An antibody Fv against Evasin P672

The starting design is an antibody Fv modelled against Evasin P672, a chemokine-binding protein of the tick Rhipicephalus pulchellus.

Target: VCEVSEQEGVGEDNATEDEDYEDFFKPVTCYFANSTVGPLRPPNCTVVCTNNTAWWNDTKSDGGHCYSEYRPEKRTHSREIYNCTIGVCGNGTCIANHTYADCW

Starting design: VH: QVQLVQSGAEVKKPGASVKVSCKASGYFFFNYLINWVRQAPGQGLEWMGEIDGLKGYTYYDEKFQGRVTMTRDTSISTAYMELSRLRSDDTAVYYCARKLIFIPPGFDYWGQGTTVTVSS VL: DIQMTQSPSFLSASVGDRVTITCRASQSISDELAWYQQKPEKAPKRLIYKASNLDSGVPSRFSGSGSGTEFTLTISSLQPEDFATYYCQQYYDYPRTFGQGTKLEIK

Here is the predicted structure of the unmutated complex.
Amino acid sequence: VCEVSEQEGVGEDNATEDEDYEDFFKPVTCYFANSTVGPLRPPNCTVVCTNNTAWWNDTKSDGGHCYSEYRPEKRTHSREIYNCTIGVCGNGTCIANHTYADCW
Amino acid sequence: QVQLVQSGAEVKKPGASVKVSCKASGYFFFNYLINWVRQAPGQGLEWMGEIDGLKGYTYYDEKFQGRVTMTRDTSISTAYMELSRLRSDDTAVYYCARKLIFIPPGFDYWGQGTTVTVSS
Amino acid sequence: DIQMTQSPSFLSASVGDRVTITCRASQSISDELAWYQQKPEKAPKRLIYKASNLDSGVPSRFSGSGSGTEFTLTISSLQPEDFATYYCQQYYDYPRTFGQGTKLEIK
């Protein structure tokens, strides 16, 4: 699993509470699939994100790497590894570009 | 609101089969696996297997190979687990649980459980 | 198969106590471990994922730590509603496996 922080401040507005300065500096973690070509969004291009207080969905309508399909690989003694069809998000849906990568 | 709603309790005789359903709502079914876990009376949790929402691929614990079949119907966002050739030690509560396909944070939402009693 | 061993199997403690439950994996599972709380006649509820991350809505008195083969769940100040059985679970490899459970009684 690859945890990828969004750029600092992205996805979070200014904290409305004066006493909670740490909200401005808390990292945002979004949960992408890992792959040999970097983090991937799922077929609906929506990942779950969190800071230490809230959870939300983050949809990338255009751009961003994604997987449109995945195929299981036999695993006997190691971590779960798949073969993913790679694409780029368009209109919130993963559009395959006919390349493939190991994913987990 | 994410919900997994399972079918009702079943009473079966040894040798019969049971099919438990798990209807998902409140999320994109294709991004998640449905896992099946059972719990015999007074016992711990036992993983049975999983099915993915997107392609229907399955992986079963070898203890259940040949007796368990997991399927899903994407049109109604429902997963099924069928266990055949039942015996008395299959008496348990059967749970479905959701897991993200690639981000393995464990099982974040569980169904309410389905009690299956196998007795003669 | 990766065996998950919890200790203790049974724990009695008072409200306000700090309690620690340990989970040991038979081989390294990196940080791919979750903790669940199960109250009588209820489905399990996830508390912790990825060894140390609190799930949404879980009180801050719960914390998890560890990686590799040794993991702990800690409740810093036990509350009456924490009476439950706690399970660890690895999702590093197939088959997915649970610890045998730790039953926590208050008082």

Binder residues are marked HC (heavy chain) or LC (light chain), and unmarked residues are the target's. Numbering runs sequentially along each chain. All structures and binding changes here are computed predictions, not measurements.

In CDR-H3, HC F102 sits among A33, Y67, Y70, Y82, C84, C103 and W104. CDR-H2 gathers around Y70, and CDR-H1 meets P42 and N44. The light chain touches Y31, W55 and the stretch from S78 to E80. Each round edits the reference, the best design so far, and is compared with it.

Round 1. HC I103→H, in CDR-H3, leaves the modelled interaction about the same and is not kept. Isoleucine rests against Y31 and F32; histidine touches V4 and Y31 and hydrogen-bonds to N34 and the F32 backbone. The pose shifts and HC N31 loses its hydrogen bond to N44, possibly offsetting these gains.

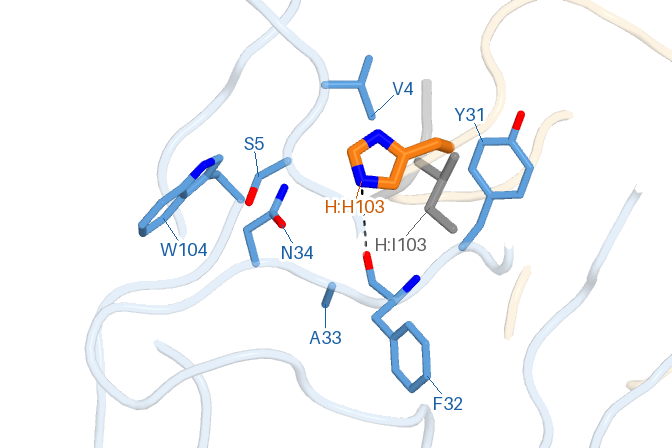
HC I103→H near Y31, F32 and N34, with the old side chain gray, the new one orange and target residues blue. In every panel, a dashed line is a polar contact in that particular model; the discussion ignores those that don't recur across predictions.

Round 2. HC L54→F, in CDR-H2, strengthens the modelled interaction and enters the reference. Leucine touches only Y70, whereas the broader ring also reaches P43 and E69. The wider coverage may help here, although LC E32 loses its salt bridge with R79.

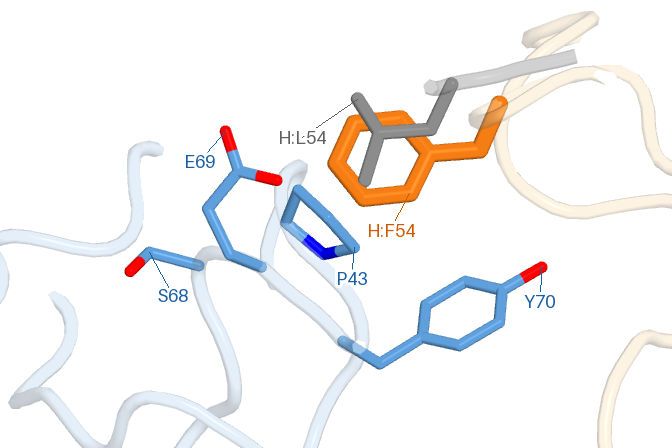
HC L54→F beside P43, E69 and Y70.

Round 3. With HC L33→R in CDR-H1 and LC Y94→L in CDR-L3, the modelled interaction gets stronger, and both are kept. HC L33 has no steady contact, but the longer, positive arginine forms a salt bridge with E80 and a hydrogen bond to Y82. LC 94 touches E80 before and after. This round cannot divide the credit between the edits.

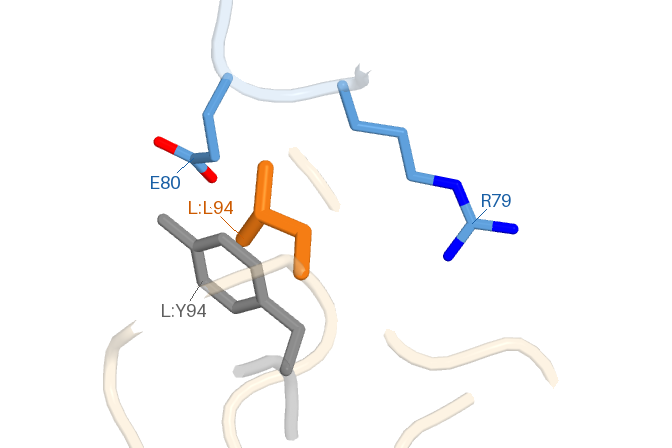
LC Y94→L beside R79 and E80.

Round 4. HC Y59→E, in CDR-H2, together with LC L94→E weakens the modelled interaction, so the reference stands. HC 59 gains a salt bridge with R79, but LC E94 brings a negative charge close to E80, where leucine lay, and HC R33 loses its bridge to E80. Repulsion is a plausible cause, though neither edit is isolated.

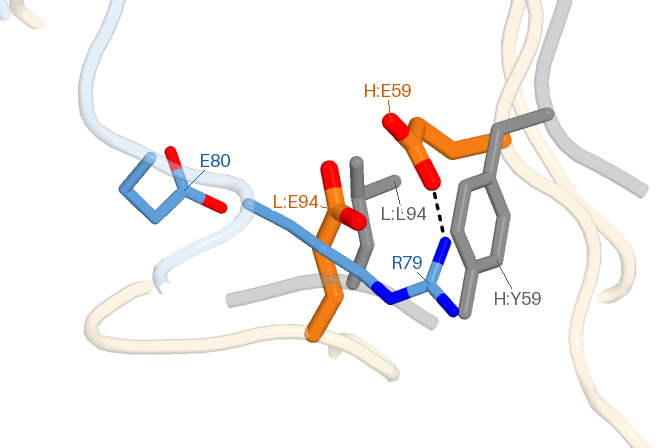
LC L94→E and HC Y59→E with R79 and E80.

Round 5. HC K55→Q, in CDR-H2, makes the modelled interaction slightly stronger and is carried forward. Lysine's salt bridge with E69 gives way to a hydrogen bond to the Y70 backbone, while packing against Y70 persists. A charge pair is apparently dispensable here.

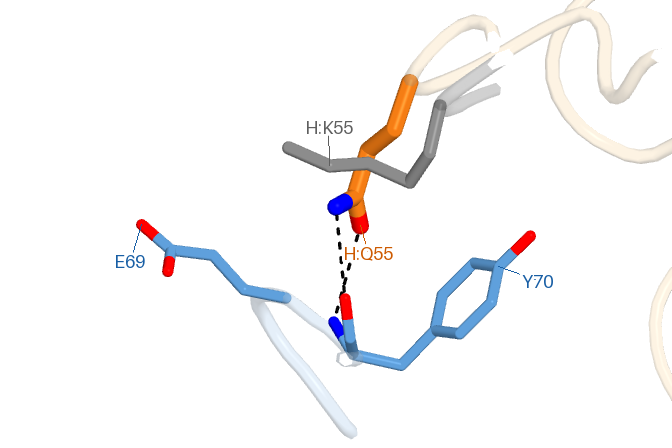
HC K55→Q beside E69 and Y70.

Round 6. After HC F102→Y, the modelled interaction is weaker, and phenylalanine stays. Tyrosine keeps A33 and Y67 but exchanges Y70, Y82, C84, C103 and W104 for Y31, F32 and P42. Burying a hydroxyl is costly, which may explain why the ring leaves much of this largely nonpolar pocket.

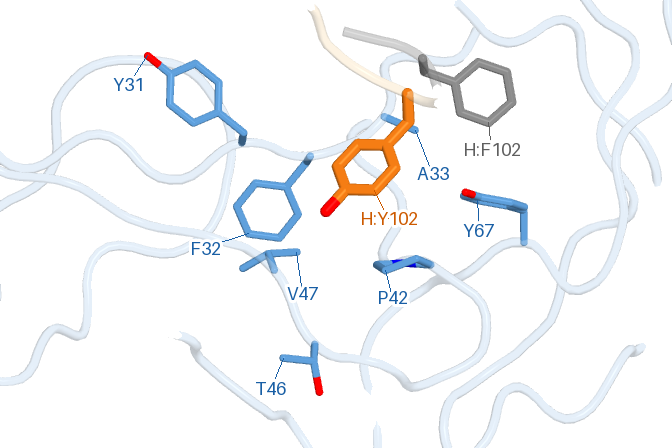
HC F102→Y among Y31, F32, A33, P42 and Y67.

Round 7. LC Y92→F, in CDR-L3, makes little difference to the modelled interaction and is set aside. Either ring lies against R79, suggesting that the hydroxyl contributes little.

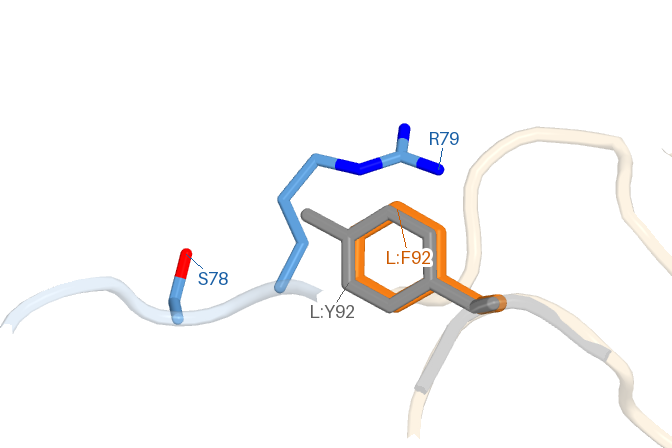
LC Y92→F next to S78 and R79.

Round 8. HC P104→G, in CDR-H3, gives a stronger modelled interaction and a new reference. Proline touches Y31, while glycine has no lasting contact. HC L100 now meets Y31, LC Y49 hydrogen-bonds to N52 and LC S56 touches T53, although HC R33 loses its bridge to E80. A more flexible backbone may let the surrounding residues settle better.

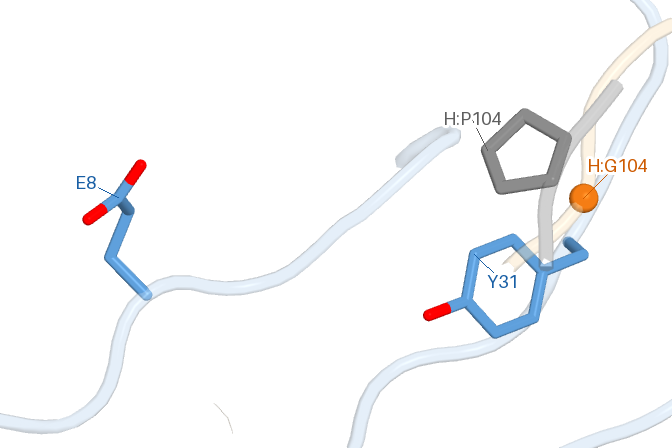
HC P104→G near E8 and Y31.

Round 9. With HC F28→I, in CDR-H1, the modelled interaction holds roughly level, and the reference is unchanged. Phenylalanine touches N44 and T46, isoleucine only T46. The ring's extra reach seems unnecessary.

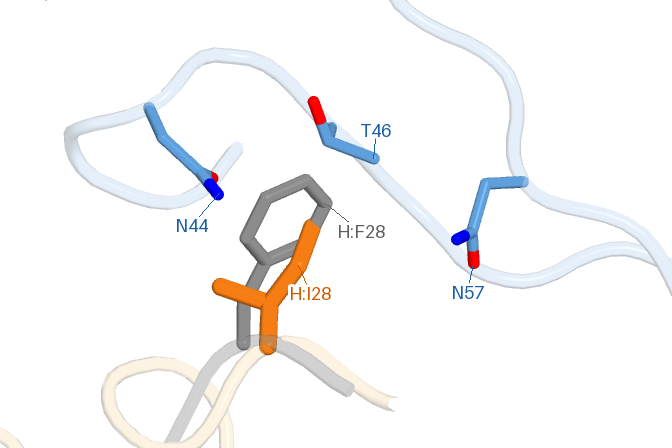
HC F28→I near N44, T46 and N57.

Round 10. HC P105→L, in CDR-H3, scarcely alters the modelled interaction and is not retained. Leucine keeps proline's contact with W55 and adds Y31, but HC L100 loses Y31. One nonpolar contact may simply replace another.

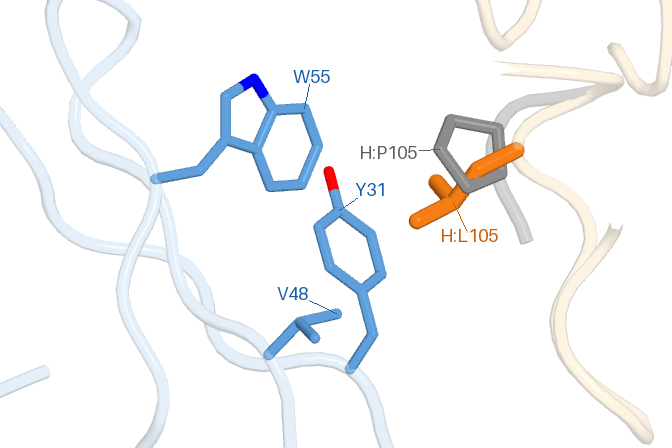
HC P105→L with Y31, V48 and W55.

Round 11. HC Q55→F leaves the modelled interaction much as it was, so glutamine stays. The ring gives up the hydrogen bond to the Y70 backbone and spreads over P43, E69 and Y70, while HC F54 loses S68 and Y70. Packing and hydrogen bonding appear to serve about equally here.

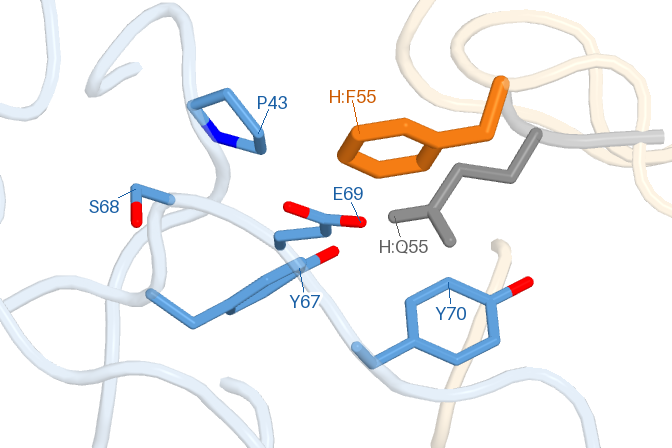
HC Q55→F beside P43, E69 and Y70.

Round 12. HC R33→F makes the modelled interaction far weaker and is dropped. Arginine's hydrogen bond to Y82 disappears, and the ring only grazes Y70, E80 and Y82. HC Y59 also loses hold of R79. A rigid, nonpolar group seems poorly suited to these polar partners.

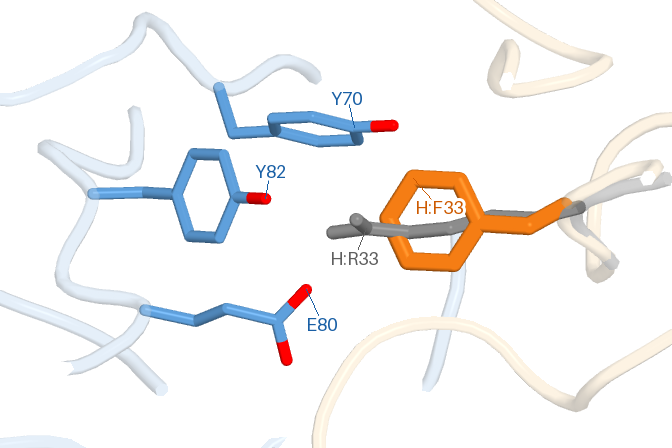
HC R33→F near Y70, E80 and Y82.

Round 13. HC I103→Q and LC L94→D together leave the modelled interaction about level, and neither is kept. Glutamine retains Y31, trades A33 and N34 for G9 and V10, and hydrogen-bonds to the W104 backbone. Aspartate exchanges leucine's contacts with R79 and E80 for a salt bridge with R75. An even result can conceal opposing effects.

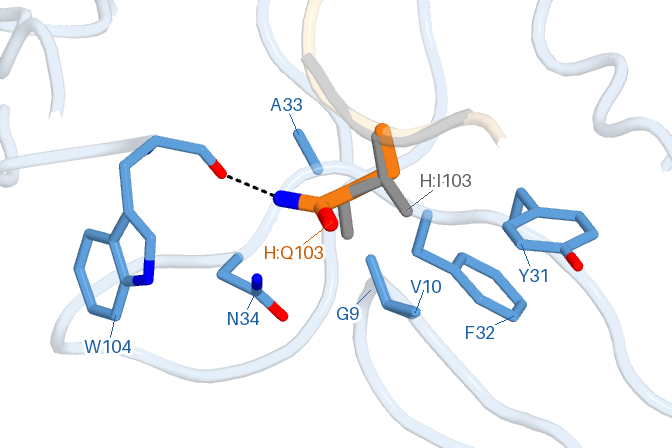
HC I103→Q among G9, V10, Y31 and W104.

Round 14. HC R33→L, which restores the starting residue, weakens the modelled interaction, and arginine remains. Leucine cannot hydrogen-bond to Y82 and finds no steady partner. This isolates a benefit of arginine, probably its reach and polar tip, since the reference lacks its salt bridge with E80.

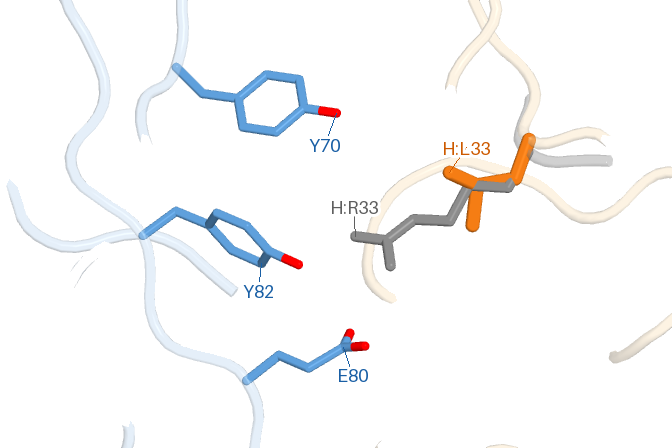
HC R33→L near Y70, E80 and Y82.

Round 15. With LC L94→D alone, the modelled interaction becomes far weaker, and the reference stands. Leucine lies against R79 and E80, its backbone hydrogen-bonded to R79. Aspartate pairs with R75 but sits close to the negative E80, so repulsion and lost packing probably outweigh the new bridge. HC I103→Q appears to have compensated in round 13.

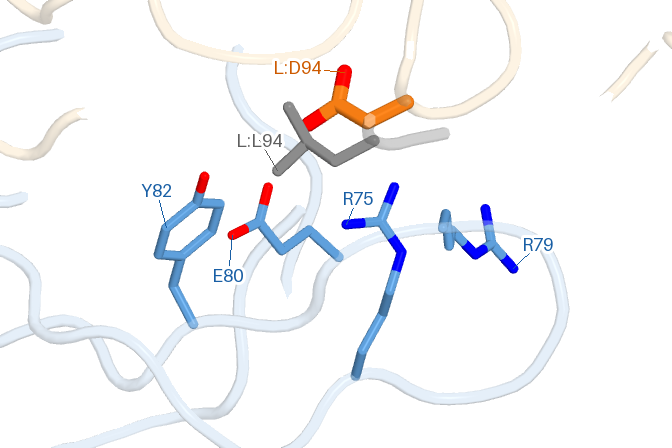
LC L94→D among R75, R79 and E80.

Round 16. HC F102→W yields a weaker modelled interaction and is discarded. Tryptophan keeps all of phenylalanine's partners, adding F32 and a hydrogen bond to Y67. These contacts do not explain the decline, though the larger ring may fit less comfortably.

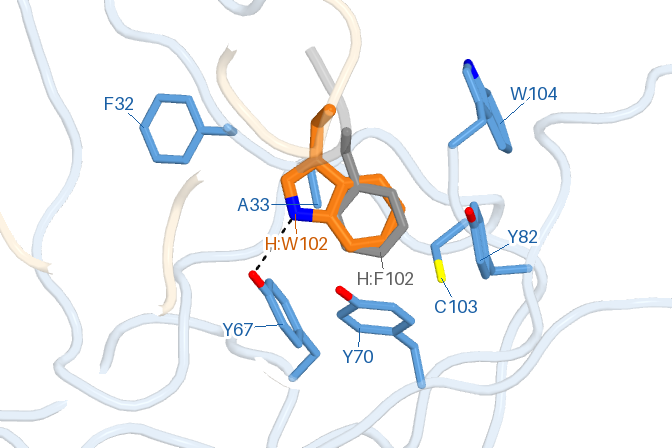
HC F102→W among A33, Y67, Y70, Y82 and W104.

Round 17. After HC F30→T, in CDR-H1, the modelled interaction gets stronger, and the edit joins the reference. Neither residue touches the target steadily, and elsewhere LC S56 merely loses T53. The contacts leave this gain unexplained.

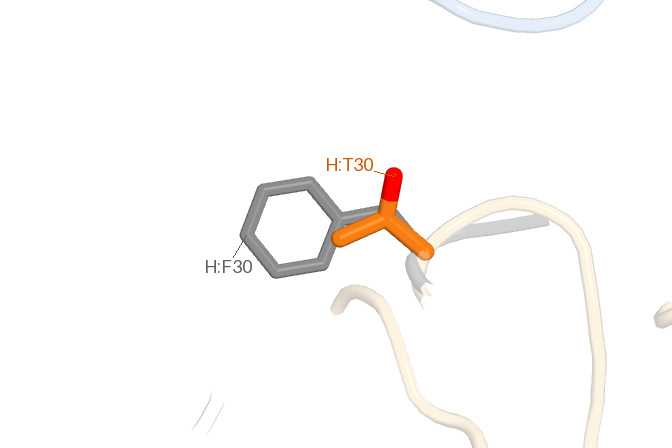
HC F30→T, with no target residue close enough to be drawn.

Round 18. HC F54→D has little effect on the modelled interaction and is not adopted. Phenylalanine now lies against P43, S68 and E69, whereas aspartate only brushes P43 and Y70. Despite round 2, the ring is not essential in this setting; new contacts from HC I103 to V1 and LC S30 to E3 may compensate.

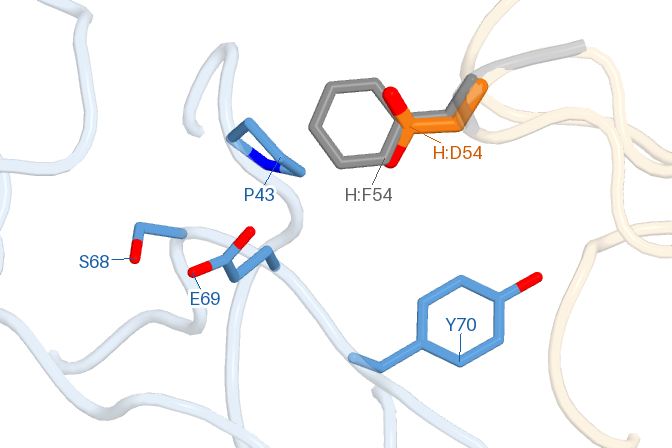
HC F54→D beside P43, S68, E69 and Y70.

The best design is the reference from round 17, with a modelled interaction far stronger than that of the start. It carries HC F30→T, HC L33→R, HC L54→F, HC K55→Q, HC P104→G and LC Y94→L.

Final design: VH: QVQLVQSGAEVKKPGASVKVSCKASGYFFTNYRINWVRQAPGQGLEWMGEIDGFQGYTYYDEKFQGRVTMTRDTSISTAYMELSRLRSDDTAVYYCARKLIFIGPGFDYWGQGTTVTVSS VL: DIQMTQSPSFLSASVGDRVTITCRASQSISDELAWYQQKPEKAPKRLIYKASNLDSGVPSRFSGSGSGTEFTLTISSLQPEDFATYYCQQYYDLPRTFGQGTKLEIK

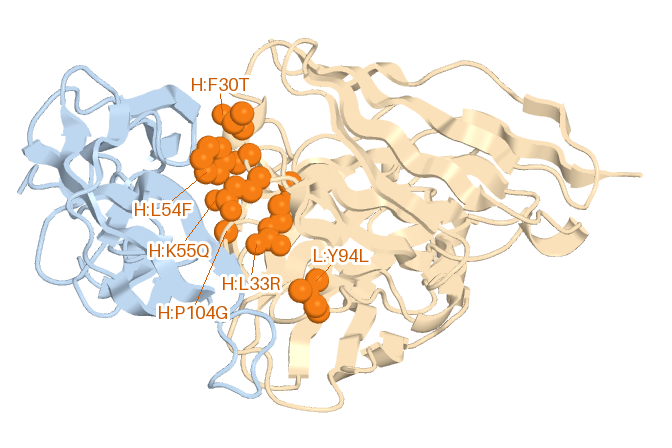
The final complex, with the target pale blue, the binder pale orange and side chains that differ from the start as orange spheres.

Against this target, the predictions favor phenylalanine at HC 102, in the pocket lined by A33, Y67, Y70, Y82 and W104, with CDR-H2 closing around Y70. They favor a long hydrogen-bond donor, arginine, at HC 33 to reach Y82, and an uncharged residue such as leucine at LC 94 against R79 and E80. Glycine at HC 104 and threonine at HC 30 are also preferred, apparently for indirect reasons.

Other positions allow more choice. HC 55 slightly prefers a neutral residue to lysine, and HC 54 does better with phenylalanine than leucine yet also accepts aspartate. HC 28, HC 103, HC 105 and LC 92 tolerate the substitutions tried. The predictions argue against a hydroxyl or a larger ring at HC 102, nonpolar residues at HC 33, and an acid at LC 94 close to E80, even when it gains a salt bridge.